Student: The target is the flagellar assembly factor FliW from Oscillospiraceae: MKVNTRTFGEIEISENDIITFEQPILGFEENKRYVFMIDESLNGEFIWLQCLDDTDLCFVLANPKTLNQEYAPTFEEDIAKVIGKGTYEMWLVMVVADNFGESTVNLKSPIVVNLDERRAAQFIAEEDYTIRYKLFENVKED

The starting design is a 65-residue minibinder: EEDLEEDEEMKEEILENIEEAMGDKGSEEEAEELAEDYIENFRIRRRVSPEELKRLFRRYRRRRR

The predicted pose of the binder on its target:
Amino acid sequence: MKVNTRTFGEIEISENDIITFEQPILGFEENKRYVFMIDESLNGEFIWLQCLDDTDLCFVLANPKTLNQEYAPTFEEDIAKVIGKGTYEMWLVMVVADNFGESTVNLKSPIVVNLDERRAAQFIAEEDYTIRYKLFENVKED
Amino acid sequence: EEDLEEDEEMKEEILENIEEAMGDKGSEEEAEELAEDYIENFRIRRRVSPEELKRLFRRYRRRRR
Repeated sequence: MKVNTRTFGEIEISENDIITFEQPILGFEENKRYVFMIDESLNGEFIWLQCLDDTDLCFVLANPKTLNQEYAPTFEEDIAKVIGKGTYEMWLVMVVADNFGESTVNLKSPIVVNLDERRAAQFIAEEDYTIRYKLFENVKED
Repeated sequence: EEDLEEDEEMKEEILENIEEAMGDKGSEEEAEELAEDYIENFRIRRRVSPEELKRLFRRYRRRRR
């Protein structure tokens, strides 16, 4: 199907590409259907999550491998009961700052995607993780 | 201006939704910060293309400050 988006213009997607959120992103409870927009040059470190229910809505997600710390959140919910059993992938919602080097990621409420079922949810970590982790503060001269 | 008033209305709607969804798993301060972050993120992201973001990601990933 063809979808007009603010971020990417017109895109063509298959129904098999649609990611359905079982627990929507906090604050966006009416927005349940998304597609990943992937650029191979970013080596899986960053992706776009394009909403299909509101085509002006698009999130930038960061892979936890971009962090300079251990990140192992736990949740009250059983992930499998929410999004099914499968191969899971975790993503962090990024806030792109006006000064890009000050951009942050939300460690408190990660998104978990079941790659096999194409179901996802945003969970809230039991640990006291920050919602404003400065992603590039440790990308200084080595 | 009207953009600021729309942002305030959108923030309040988002904040109310966040508070309801978080319940006791987060503080009111965290919910407020998250709502602010979403408003800021939408305004900035609307002006920065995927190609410009890609260039910024690569620059900052390799930066050595």

How does it sit?

Tutor: Every structure and outcome here is a computed prediction, untested by experiment. The binder uses three helices. In the first, I14, I18 and M22 cover target L26, G27 and F28. In the second, Y38 hydrogen-bonds to the backbone of target L26 and lies against target F28 and F59, while E36 and D37 pair with target R132. The third runs across target F46, W48 and F100. This design is our first incumbent, the best so far, and each trial modifies the incumbent.

Student: What do K25E, Y38K and P50R do?

Tutor: They are predicted to weaken binding greatly, leaving no reliable pose. Plausibly, E25 repels target E76 and E77, the lysine's former partners, and K38 puts charge on a greasy patch. P50R also disturbs a position beside target W48.

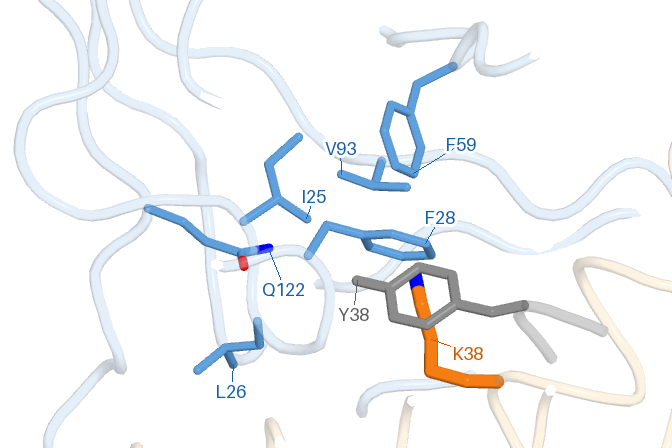
Y38K overlaid on the earlier pose near target L26, F28 and F59, with the old side chain gray, the new orange and target residues blue. Throughout, dashed lines are the polar contacts of just the one model drawn; the description keeps to bonds found in a majority of the models.

Student: And R64M with R65H?

Tutor: Predicted binding is essentially unchanged, so the incumbent stays. Both arginines only graze the target, as does the histidine. Methionine settles against target T66, F136 and V139 without evident benefit.

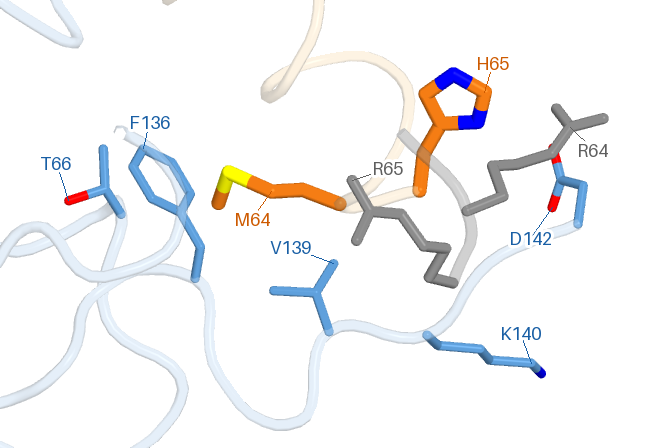
R64M and R65H near target T66, F136 and V139, with the old binder overlaid on the new pose.

Student: What about D37Y, F57Y and R64I?

Tutor: That is a poorer predicted binder. Y37 gains hydrogen bonds around target T104 but gives up the salt bridge to target R132. Y57 bonds to target E45 and leaves target V60, M94 and F100, while I64 meets the target's tail. The lost charge pairing and hydrophobic packing may outweigh the gains.

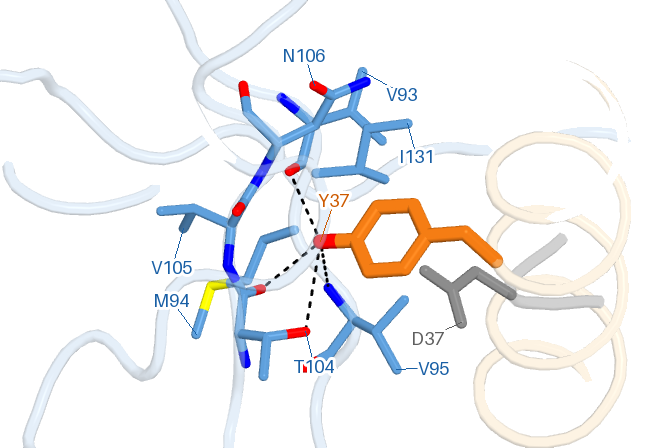
D37Y beside target V95, T104, V105 and N106.

Student: How do N41T, I44V and R61Y fare?

Tutor: They are expected to enhance affinity and are carried forward. T41 keeps the backbone hydrogen bond to target V96, though not M94, and V44 retains isoleucine's partners. Y61 exchanges a salt bridge with target E45 for packing against both E45 and F46. An aromatic ring may suit that edge, but no substitution is tested alone.

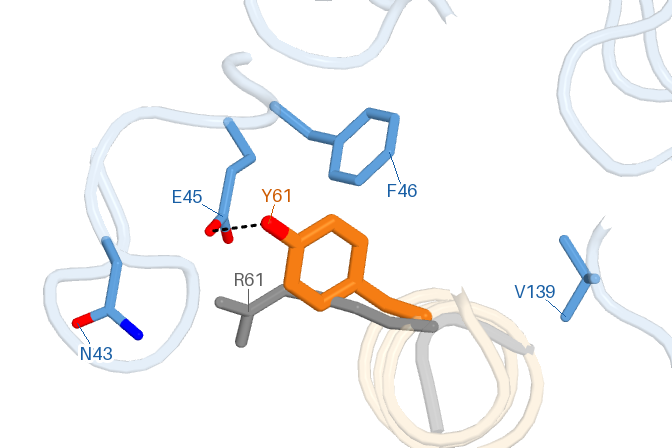
R61Y beside target E45 and F46.

Student: What happens with T41M and R63Y?

Tutor: The pair is expected to reduce affinity. Methionine reaches target F59 but lacks the hydroxyl to bond with the backbone of target V96. Tyrosine forfeits arginine's salt bridge to target E141. Either polar loss could matter.

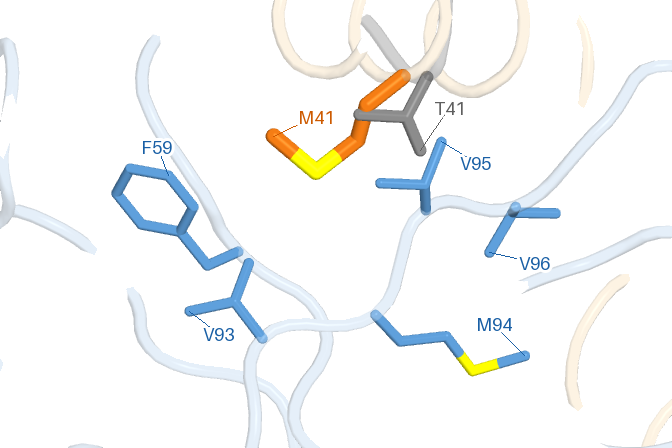
T41M near target F59, V95 and V96.

Student: And a trial of I14L, F42L, F57Y and R65E?

Tutor: It yields a much poorer predicted binder. Binder position 42 loses target F28, L57 and F59, and Y57 again bonds to target E45 while abandoning hydrophobic partners. Those losses seem likelier causes than L14, which adds target G27, or position 65, which stays unengaged.

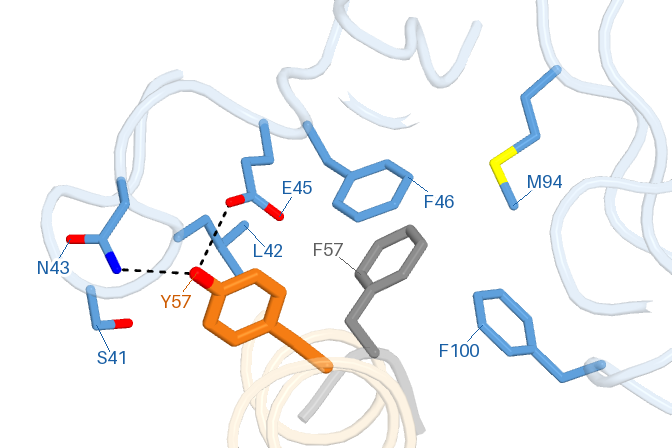
F57Y among target E45, F46, M94 and F100.

Student: What of M22Q, Y38D and R63Q?

Tutor: Binding is predicted to weaken sharply, and the binder cannot be placed with confidence. M22 and Y38 previously covered target L26 and F28, a surface that polar replacements probably suit badly. Glutamine at 63 also cannot form the salt bridge to target E141.

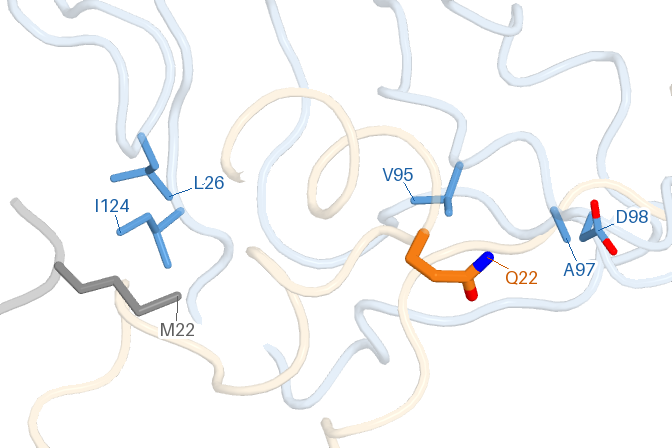
M22Q overlaid on the earlier pose, with target L26 and I124.

Student: What do L53I and K54N do?

Tutor: Expected affinity stays about level, and neither is kept. I53 holds target W48 but loses V96 and F100. N54 replaces a salt bridge to target D39 with hydrogen bonds to D39 and W48, while binder R58 takes over the charge pairing. Gains and losses may cancel.

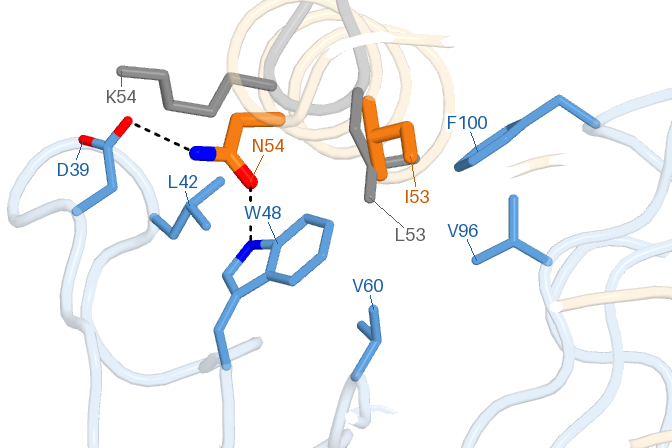
K54N and L53I near target D39, W48 and F100.

Student: How about I18G, R47K and R65A?

Tutor: They are expected to reduce affinity substantially. Glycine loses isoleucine's contact with target L26 and may loosen the helix. Lysine, despite its charge, does not maintain arginine's salt bridge to target D98. Position 65 has no lasting contact either way.

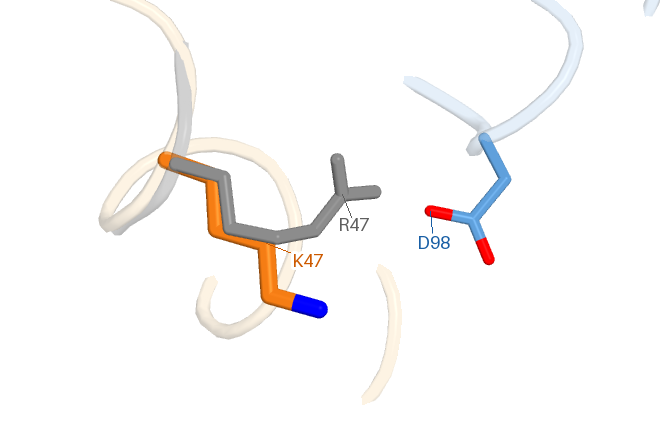
R47K beside target D98.

Student: And L34I, P50K, K54N and F57I?

Tutor: This is a better predicted binder and becomes the incumbent. Position 34 shifts from target L26 to I131. K50 keeps proline's partners, N54 hydrogen-bonds to target D39 and W48, and I57 holds target L42, F46 and F100. Elsewhere, binder E40 and R45 gain hydrogen bonds to target D98 and T7, respectively. The credit belongs to the set. Notice that I57 also gives up target V60 and M94, so tyrosine's trouble there may lie in its hydroxyl or in losing target F100.

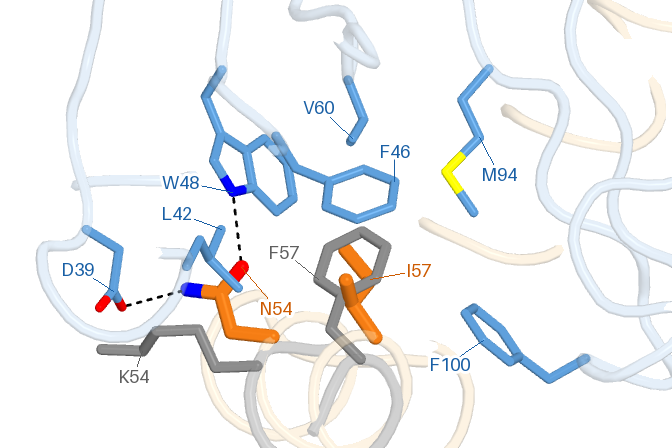
F57I and K54N near target D39, F46, W48 and F100.

Student: What comes of A21Y, K50L, L53V and Y60M?

Tutor: Together they are predicted to weaken binding markedly. The shorter V53 loses target V96 and F100, M60 loses target G101, and binder M22 leaves target L26. Y21 meets target E29 and L50 keeps lysine's partners, apparently without compensating for the thinner packing.

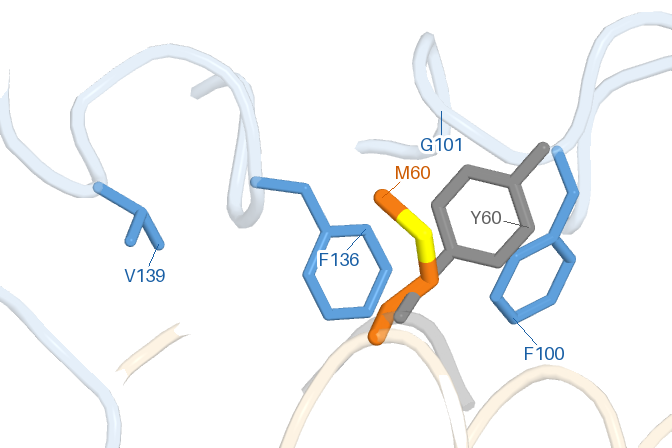
Y60M beside target F100, G101 and F136.

Student: What about I14V, I18V, Y38N and T41S?

Tutor: Expected affinity falls steeply, and no dependable pose emerges. Every side chain shrinks, and those at 14, 18 and 38 previously covered target L26 through F28. That patch is probably left poorly covered.

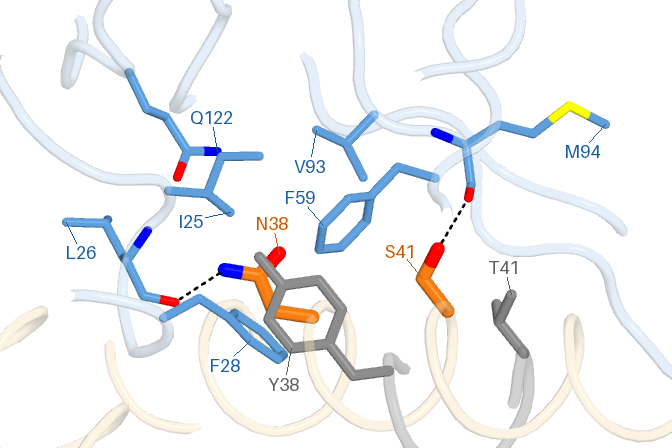
Y38N and T41S with target L26, F28, F59 and M94.

Student: And V44I with K50P?

Tutor: Restoring these starting residues is predicted to weaken binding. Their own contacts hardly explain it: I44 adds target A97, and P50 keeps target T7, F8 and W48. The cost may be indirect, since binder E40 and R45 lose their recently gained hydrogen bonds.

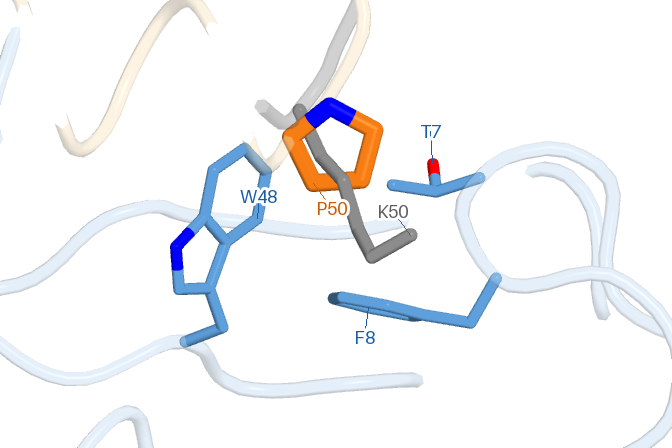
K50P beside target T7, F8 and W48.

Student: How do I14W, I18Y, Y38M and R58Y fare?

Tutor: They make a far poorer predicted binder, with no trustworthy pose. Bulky rings may crowd target L26 through F28, and methionine cannot supply tyrosine's hydrogen bond to the target backbone. R58's bond to target S41 is also at risk.

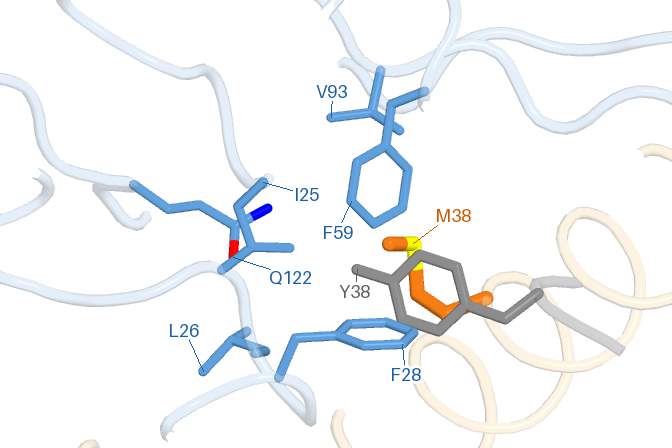
Y38M with target L26, F28 and F59.

Student: What do I14M, K25R, T41S and Y61H do?

Tutor: They are expected to reduce affinity. M14 still touches target F28, and S41 still bonds to target V96. However, R25 loses the salt bridge to target E76, and H61 bonds to target E45 but leaves T66. Binder N17 and R45 also lose hydrogen bonds, so small losses may add up.

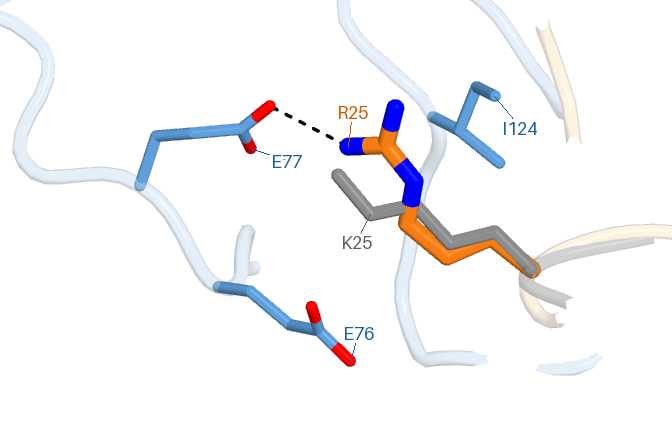
K25R near target E76, E77 and I124.

Student: And E2M with I14L?

Tutor: These substitutions are predicted to strengthen binding, and both are kept. Leucine touches target G27 as well as F28, whereas isoleucine reached only F28. Position 2 makes no stable contact before or after, so L14 is the likelier contributor, though it is not isolated.

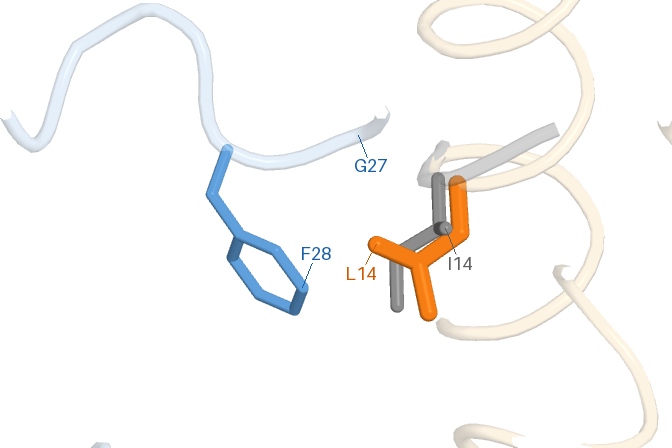
I14L beside target G27 and F28.

Student: Which design is best overall?

Tutor: This incumbent, a far better predicted binder than the start, with a confidently modelled interface. It carries E2M, I14L, L34I, N41T, I44V, P50K, K54N, F57I and R61Y: EMDLEEDEEMKEELLENIEEAMGDKGSEEEAEEIAEDYIETFRVRRRVSKEELNRLIRRYYRRRR

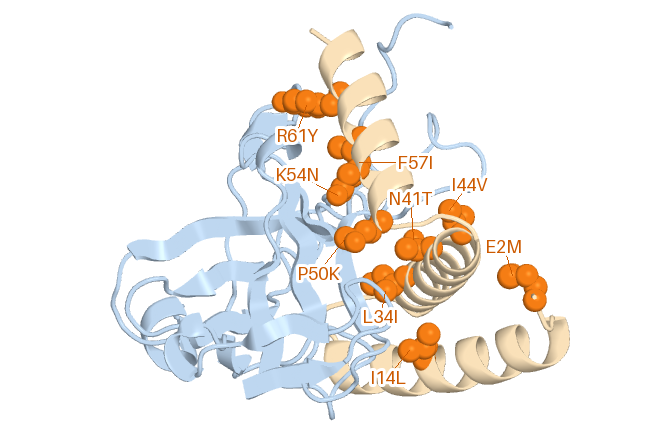
The final complex, with the target pale blue, the binder pale orange and side chains that differ from the start as orange spheres.

Student: So what does this target want from a binder?

Tutor: Substitutions come in groups, so individual preferences are inferences. The predictions favor medium-sized hydrophobic residues at binder positions 14, 18 and 22, with Y38 and F42 completing the cover over target L26, F28 and their neighbors. Y38 offers both a ring and a hydrogen bond, and every trial replacing it loses a reliable pose. Around target F46, W48 and F100, they favor aliphatic L53 and I57 with aromatic Y60 and Y61.

They also favor hydrogen bonds from binder E40, T41, R45 and N54, and complementary charges: binder K25 with target E76 and E77, binder D37 with target R132, and binder R47 with target D98. They argue against shrinking positions 18, 42 or 53, putting large rings at 14 and 18, or placing methionine at 41 or tyrosine at 57.